# Mutating a nanobody against a PqqD family protein

The target was a PqqD family protein from an Oscillospiraceae bacterium.

Target sequence: MPPWWPFRECKRRIDMIRSDEFIKRKIGTQFVIVAVGTASKKFSGMISVNSTGSFIWDQLEKNITMDELVAALTDYYDIDAETARRDAEGFVDTLKGVGAIAE

Starting nanobody, numbered sequentially along the chain: DVQLVESGGGSVQAGGSLRLSCAASGRTSSISAMAWFRQAPGKEREFVVAIDLSDGSTSYADSVKGRFTISVDNAKDTVYLQMNSLKPEDTAVYYCAAIRYSGRRLWSVNYWGLGTQVTVSS

This is the structural model for those sequences.
């Protein structure tokens, strides 16, 4: 398609990165993601995660898109892309809700 | 859901002892671990101790090892923190947390109790 084509829309890259005001800590047999600094005043809680949730958190250390995150999940785990996307979107939405994704 | 009520805070001289309690109620069957965190003024909330309810294993922050002991009652709905040889550096609001089993779900959101103040004077 030529670049002047009026109905062609450029796909916008939407990067996600975890906030450095949240840390992962092992408690018992699970990991938890805990708000520190000023984030602890906004979210009075913590998020416990299984190994897959811990993996997603690790992927969010660097800028990543949802498509790249889903690809990382399907490369590392034996799961289909639709399941990986649903799970990742749900977790990232929760992380956004508590302020764990940097804006 | 789960409600947490902390108690037992207060003021004590350095070298003294306090015993904190945290009573959990509601949907407690999903709780896999219980923990204490603390937050001193102007500092980050820090881990103090946790107990895994399935096997009783414990984990302590280095700063409290040998001085603090976590235990649970037989029903596993109340956790205690015995704090001995208290130091002024232990002054903080102490928060109980119930950590729910995430299982096949990737995550669970868990909330703090309201906290109980511990003040240790010189």
């Amino acid at each position: 398609m030529p670049p002047w084509w009026p109905f062609r829309e450029c796909k916008r890259r939407i990067d996600m990165i975890r906030s450095d005001e949240f840390i992962k800590r092992k408690i018992g047999t699970q990991f938890v993601i805990v708000a520190v600094g000023t984030a602890s005043k906004k979210f009075s809680g913590m998020i416990s995660v299984n190994s897959t949730g811990s993996f997603i958190w690790d992927q969010l250390e660097k800028n990543i898109t949802m498509d790249e995150l889903v690809a990382a999940l399907t490369d590392y785990y034996d799961i289909d892309a639709e399941t990986a996307r649903r799970d990742a979107e749900g977790f990232v939405d929760t992380l956004k809700g508590v302020g764990a994704i940097a804006e | 859901d789960v409600q947490l009520v902390e108690s037992g805070g207060g003021s004590v001289q350095a070298g003294g002892s306090l015993r904190l309690s945290c009573a959990a109620s509601g949907r407690t069957s999903s709780i896999s671990a219980m923990a204490w965190f603390r937050q001193a003024p102007g500092k980050e909330r820090e881990f103090v101790v946790a107990i895994d309810l399935s096997d009783g294993s414990t984990s302590y922050a280095d700063s409290v090892k040998g001085r603090f002991t976590i235990s649970v009652d037989n029903a596993k709905d109340t956790v205690y923190l015995q704090m001995n040889s208290l130091k002024p550096e232990d002054t903080a609001v102490y928060y109980c947390a119930a950590i729910r089993y995430s299982g096949r779900r990737l995550w669970s959101v868990n909330y703090w109790g309201l906290g109980t103040q511990v003040t240790v004077s010189s």

All structures and outcomes here came from a structure prediction model, and none was tested by experiment.

## 1. Valine in place of Asn110

Per the model, valine in place of Asn110 in the binder's CDR3 probably impaired recognition of the target severely. Asn110 had lain along a target strand, pairing its backbone with Met46 and hydrogen-bonding to Ser48. With valine, whose side chain cannot hydrogen-bond, the model could not place the nanobody reliably, so there were no new contacts to interpret.

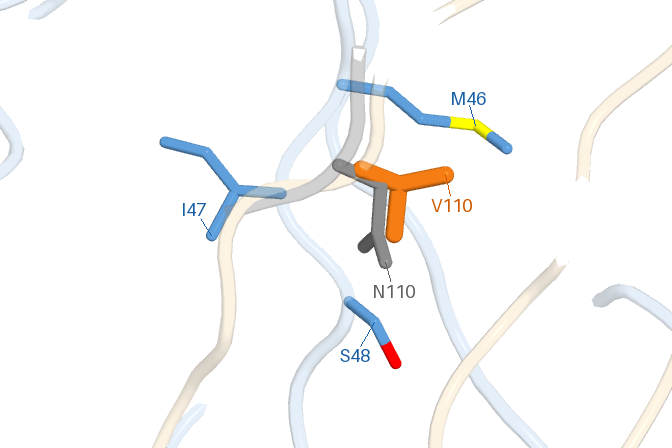
Valine in place of Asn110 near target Met46, Ile47 and Ser48, with the old side chain gray, the new one orange and the target's residues blue. The close-ups each come from a single predicted structure, whose polar contacts are dashed; the text goes by what most predictions agree on, which may be fewer bonds.

## 2. Glutamate in place of Ser108

With glutamate in place of Ser108 in CDR3, binding was predicted to be maintained. Either residue paired with target Ser48 through the main chain, which probably explains why a longer, charged side chain made little difference. The parent sequence stayed as it was.

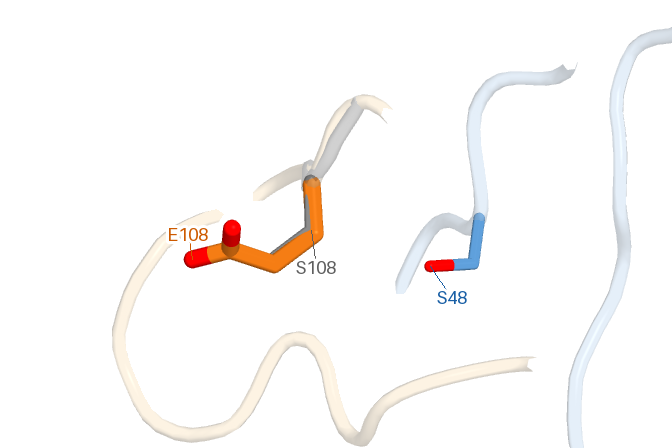
Glutamate in place of Ser108, beside target Ser48.

## 3. Asparagine in place of Leu106

Asparagine in place of Leu106 in CDR3 brought a predicted gain in affinity. The leucine had rested against the target's helical residues Thr52, Gly53 and Asp87 while its backbone paired with Asn50. Asparagine kept that pairing and the Thr52 contact, and it settled against Asn50 with an added hydrogen bond, although binder Arg105 lost its backbone bond to that residue. A small amide seemed to suit this polar spot better than a hydrocarbon. This candidate became the parent sequence.

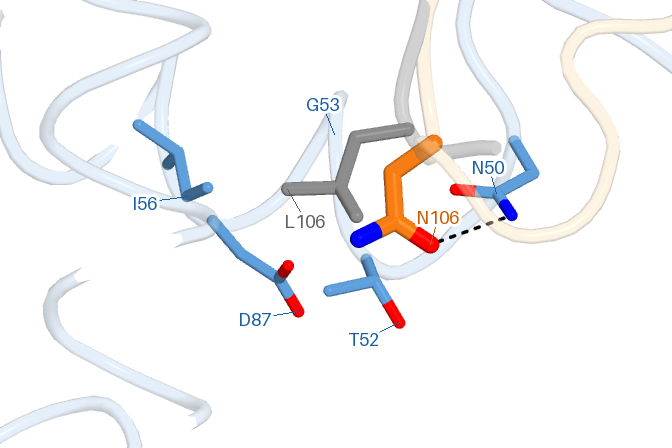
Asparagine in place of Leu106, with target Asn50, Thr52, Gly53 and Asp87.

## 4. Asparagine in place of Asp52

According to the prediction, the candidate with asparagine in place of Asp52 in CDR2 bound less well than the parent sequence. Both side chains only grazed the target loop at Gly28 and Thr29. Farther off, binder Ser102 lost backbone-mediated bonds to target Gln30 and Asn50 and its contact with Val49. The local contacts did not explain the decline, and the mutation was dropped.

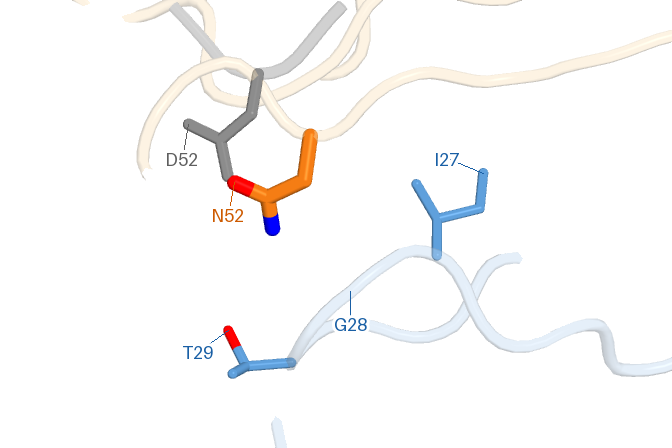
Asparagine in place of Asp52, near target Ile27, Gly28 and Thr29.

## 5. Phenylalanine in place of Asn106

Phenylalanine in place of Asn106 on the binder took predicted binding below that of the parent sequence. The ring reached across target Thr52, Gly53, Ile56, Asp87 and Phe91, and the backbone pairing with Asn50 survived, but the extra hydrogen bond to Asn50 was gone. As with leucine, broader nonpolar contact apparently counted for less than that polar interaction, so asparagine stayed.

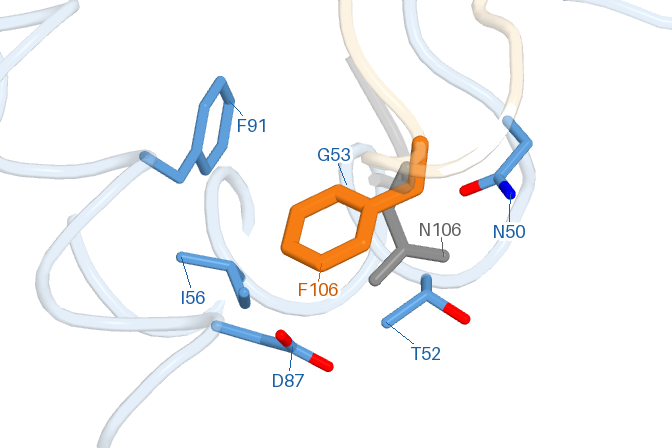
Phenylalanine in place of Asn106, with target Asn50, Thr52, Ile56, Asp87 and Phe91.

## 6. Methionine in place of Tyr101, glutamate in place of Ser108

Per the model, methionine in place of Tyr101 together with glutamate in place of Ser108 probably enhanced recognition. In CDR3, Tyr101 had only brushed target Gln30, whereas the flexible methionine lay along Ser48, Val49 and Asn50. Glu108 kept the main-chain pairing with Ser48 and gained a further backbone-mediated bond to it. Binder Arg100 and Ser102 gave up their backbone bonds to Gln30, and Ser102 left Val49.

Glutamate alone had been neutral in an earlier parent sequence, which pointed toward methionine, but methionine was never tried by itself. Both mutations were carried forward.

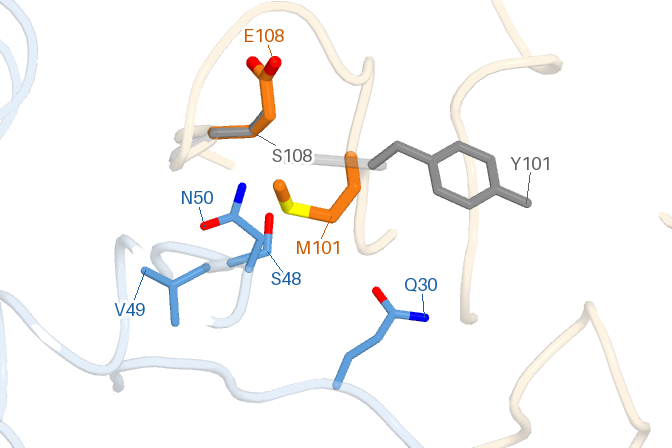
Methionine in place of Tyr101 and glutamate in place of Ser108, with target Gln30, Ser48, Val49 and Asn50.

## 7. Glutamine in place of Arg100

With glutamine in place of Arg100 in CDR3, modelled binding held level. The backbone hydrogen bond to target Ser48 persisted, and binder Trp112 picked up a bond to the main chain of Gly45. The positive charge seemed dispensable, at least with another long, polar residue in its place. The parent sequence kept arginine.

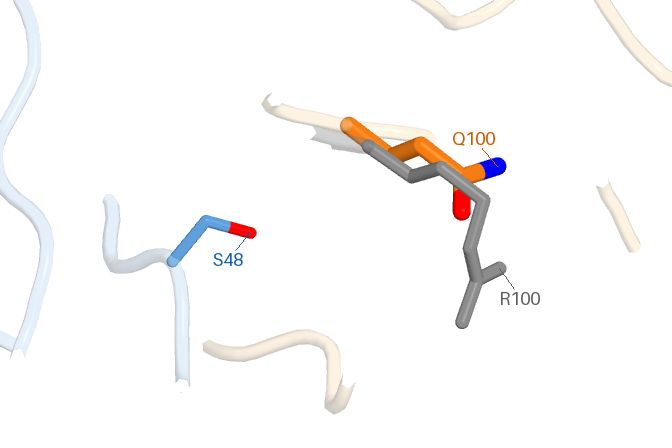
Glutamine in place of Arg100, beside target Ser48.

## 8. Aspartate in place of Ser32, phenylalanine in place of Val109

Aspartate in place of Ser32, combined with phenylalanine in place of Val109, gave a large predicted loss of affinity. In CDR1, Asp32 still touched target Gln30 but lacked the serine's hydrogen bond. In CDR3, where valine had met only target Phe43, the ring also reached Ile47, Thr94 and Val98.

Despite some new contacts elsewhere, binder Tyr111 came away from Phe43 and Trp112 lost its backbone pairing with Ser44. The ring may have pried up the end of CDR3, though this candidate could not separate the two mutations. Neither was kept.

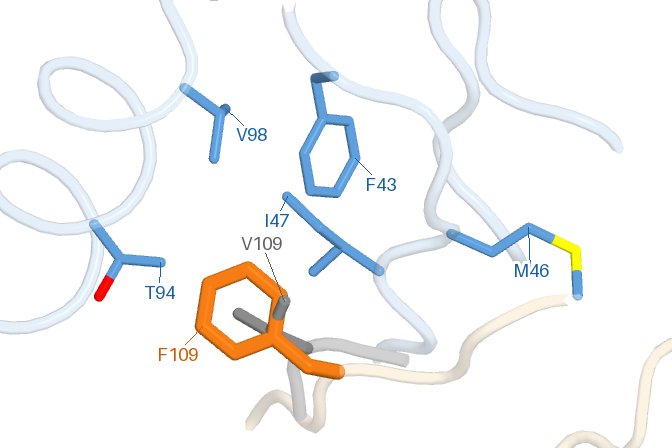
Phenylalanine in place of Val109, with target Phe43, Ile47, Thr94 and Val98.

## 9. Glycine in place of Asp52

According to the prediction, the candidate with glycine in place of Asp52 bound about as well as the parent sequence, which was retained. By this stage Asp52 was hydrogen-bonding to target Thr29, including its backbone, while glycine made no lasting contact. Those bonds apparently contributed little, and the earlier decline with asparagine was hard to blame simply on the missing charge.

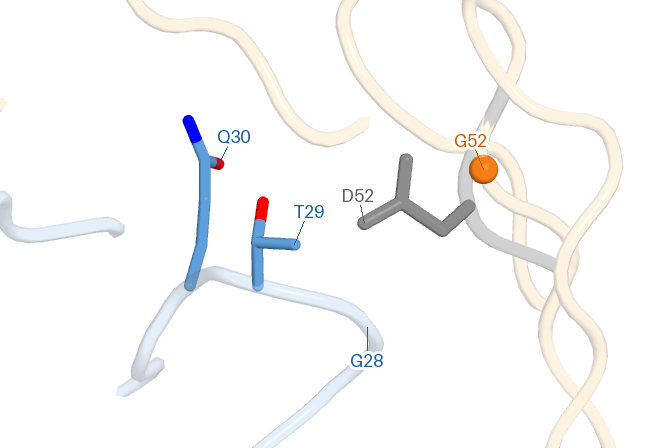
Glycine in place of Asp52, near target Gly28, Thr29 and Gln30.

## 10. Tyrosine in place of Val109

Tyrosine in place of Val109 on the binder sent predicted binding far below that of the parent sequence. Like phenylalanine, it extended beyond target Phe43 to Ile47, Thr94 and Val98. Again binder Tyr111 left Phe43 and Trp112 lost its pairing with Ser44. This time the mutation stood alone, strengthening the inference that an aromatic ring here dislodged the residues that followed it. Valine stayed.

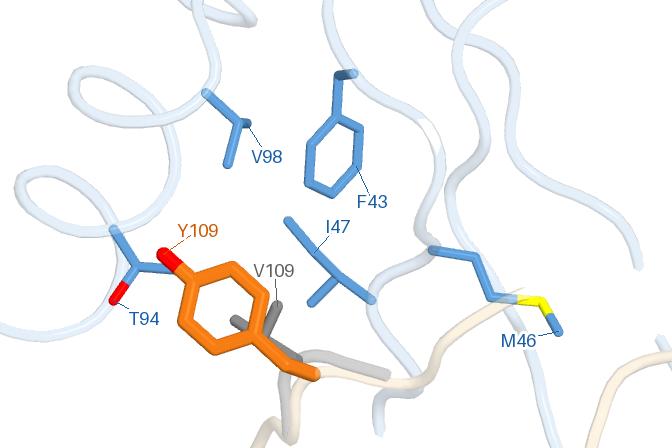
Tyrosine in place of Val109, with target Phe43, Ile47, Thr94 and Val98.

## 11. Valine in place of Ala33

Per the model, valine in place of Ala33 in CDR1 probably enhanced recognition. Alanine had scarcely reached target Ile27 and Gln30, while valine sat against Ile27, plausibly filling a small gap beside that hydrophobic strand residue. Binder Asp52 also closed on Thr29 and Ile99 on Gln30, though framework Phe47 lost touch with target Arg25. The mutation joined the parent sequence.

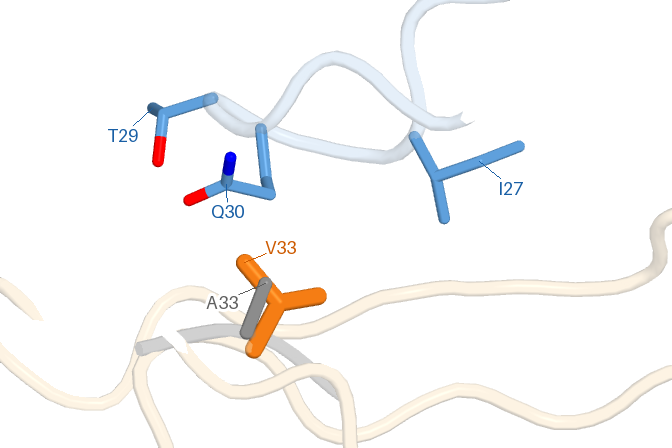
Valine in place of Ala33, with target Ile27, Thr29 and Gln30.

## 12. Leucine in place of Trp107

With leucine in place of Trp107 in CDR3, binding was predicted to be greatly reduced. The indole had lain between target Ile47 on the strand and Gly90, Phe91 and Thr94 on a helix, hydrogen-bonding to Thr94. Leucine lost the Gly90 contact and that bond. Binder Asn110 also lost a bond to the Met46 backbone, while Arg105 regained one to Asn50. The site appeared to need a broad ring with a donor, and tryptophan was retained.

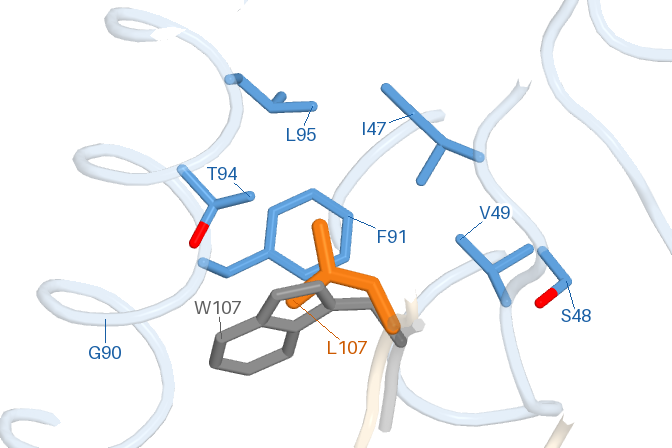
Leucine in place of Trp107, with target Ile47, Gly90, Phe91 and Thr94.

## 13. Histidine in place of Asn110

Histidine in place of Asn110 led to a predicted loss of affinity. It preserved the main-chain pairing with target Met46 and the hydrogen bond to Ser48, but not the additional bond that asparagine now made to the Met46 backbone. Binder Glu108 also lost its extra bond to Ser48, and new contacts from framework Glu44 and Trp112 did not compensate. The imidazole seemed only a partial substitute for the amide and was not adopted.

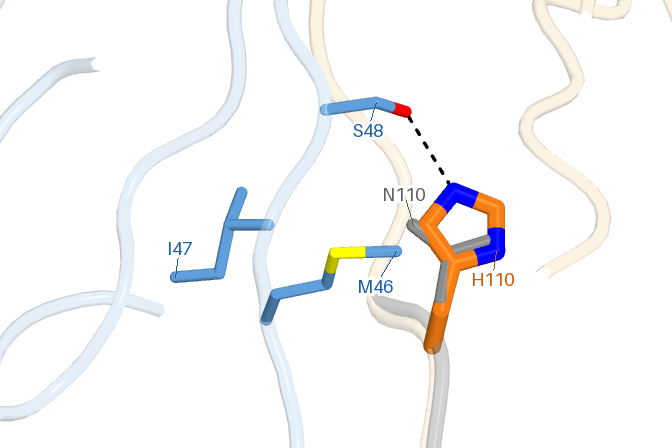
Histidine in place of Asn110, with target Met46, Ile47 and Ser48.

## 14. Valine in place of Asn110

According to the prediction, valine in place of Asn110, now in the current parent sequence, gave a candidate that bound far less well. This time the complex could be read. Valine paired with target Met46 and leaned against it, but made neither the additional bond to its backbone nor the bond to Ser48. Binder Arg100 also let go of Ser48, Ile99 of Val32, and Asp52 lost its packing against Thr29. Together with histidine, this suggested that the position depended on side-chain hydrogen bonding. Asparagine stayed.

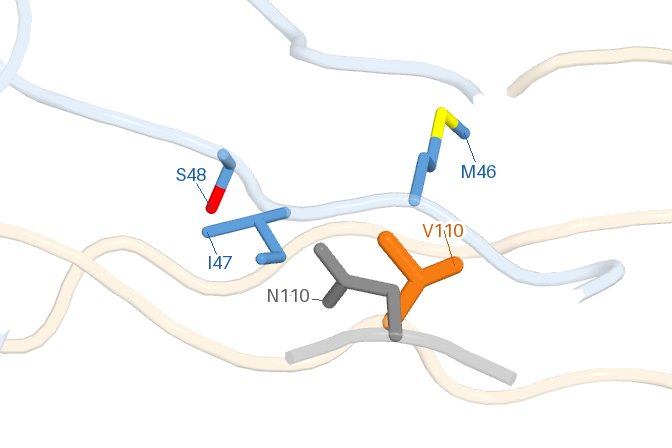
Valine in place of Asn110, beside target Met46, Ile47 and Ser48.

## 15. Phenylalanine in place of Ala35

Phenylalanine in place of Ala35 in the binder's CDR1 lowered predicted binding sharply. Alanine had only skimmed target Ile27, whereas the ring pressed against Ile27 and Met46. Binder Phe47 regained its contact with Arg25, but Phe37 lost Ile27, Ser32 its bond to Gln30, and Asn110 its additional bond to the Met46 backbone. The added bulk probably crowded an already occupied patch, and the mutation was discarded.

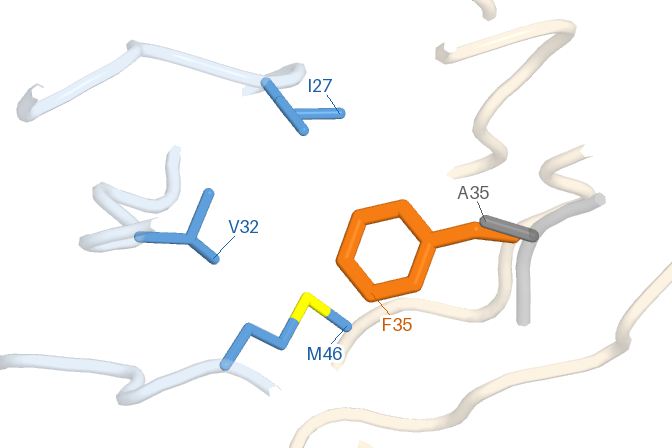
Phenylalanine in place of Ala35, with target Ile27, Val32 and Met46.

## 16. Isoleucine in place of Ala35, histidine in place of Tyr111

Per the model, isoleucine in place of Ala35 along with histidine in place of Tyr111 probably impaired recognition. Isoleucine also reached target Ile27 and Met46, while in CDR3 His111 exchanged the tyrosine's contact with Phe43 for a hydrogen bond to the Ser44 backbone. Binder Ala97 and Ile99 gained contacts, but Ser32 lost its bond to Gln30 and Asp52 came away from Thr29. Crowding at position 35, the lost aromatic contact, or both could have been responsible. Neither mutation went forward.

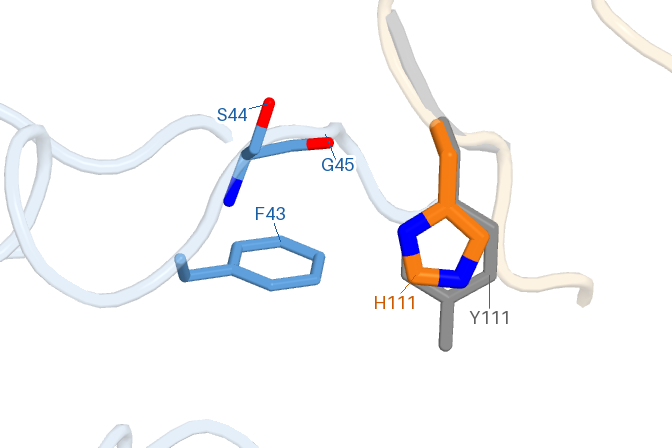
Histidine in place of Tyr111, with target Phe43, Ser44 and Gly45.

## 17. Asparagine in place of Ser32

With asparagine in place of Ser32, binding was predicted to be maintained. The serine's hydrogen bond to target Gln30 gave way to a glancing contact. That bond therefore seemed to matter little, and its loss was unlikely to explain the earlier declines by itself. The parent sequence kept serine.

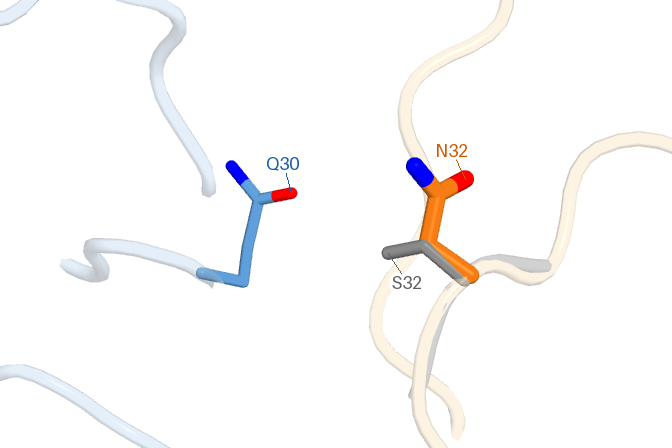
Asparagine in place of Ser32, beside target Gln30.

## 18. Isoleucine in place of Arg100

Isoleucine in place of Arg100 produced a predicted loss of affinity and was not kept. Its backbone still bonded to target Ser48, but binder Ser32 lost its bond to Gln30 and Asn110 its additional bond to the Met46 backbone. Since glutamine had been tolerated, a branched, nonpolar residue may have shifted the loop, though its own contacts gave no explanation.

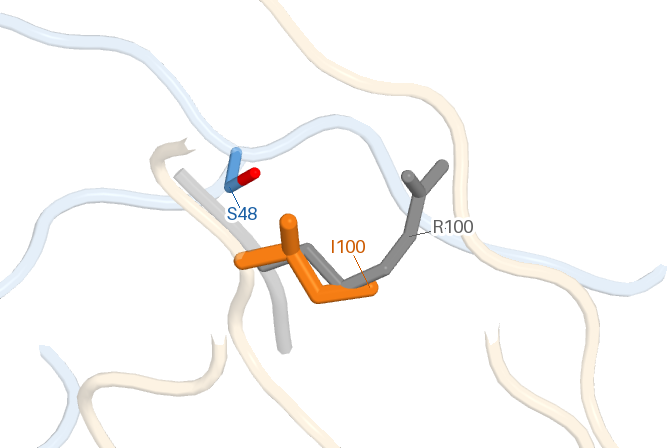
Isoleucine in place of Arg100, beside target Ser48.

## The resulting design

The best design was candidate 11, which differed from the start by Val33, Met101, Asn106 and Glu108. It was predicted to bind far better than the starting nanobody, with a confidently modelled interface.

Final sequence: DVQLVESGGGSVQAGGSLRLSCAASGRTSSISVMAWFRQAPGKEREFVVAIDLSDGSTSYADSVKGRFTISVDNAKDTVYLQMNSLKPEDTAVYYCAAIRMSGRRNWEVNYWGLGTQVTVSS

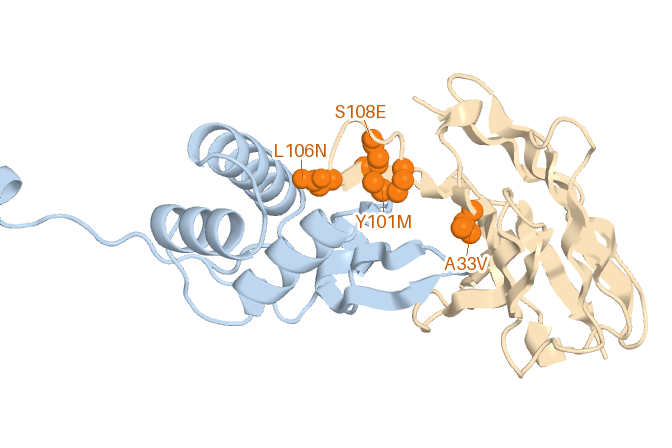
The whole final complex, with the target pale blue, the binder pale orange and the side chains that differ from the start as orange spheres.

## What this target wants from a binder

The predictions favored a CDR3 running alongside the target's strand, with binder residues 106, 108, 110 and 112 pairing through their backbones with target Asn50, Ser48, Met46 and Ser44. Along that register they preferred small amides at 106 and 110, a tryptophan at 107 reaching the helix around Thr94, and a compact valine at 109 against Phe43. Methionine at 101 and glutamate at 108 helped as a pair.

Target Ile27 and Met46 formed a hydrophobic patch covered by binder Phe37 and Ile99, with Phe47 also on Ile27. Here the model favored modest filling with valine at 33, and alanine left at 35.

The changes to avoid, on these predictions, were aromatic rings at 35, 106 and 109, leucine at 107, valine or histidine at 110, isoleucine at 100 and asparagine at 52. The peripheral hydrogen bonds from binder Ser32 and Asp52 appeared expendable, and extra contact area did not pay when it disturbed the hydrogen bonding along the strand.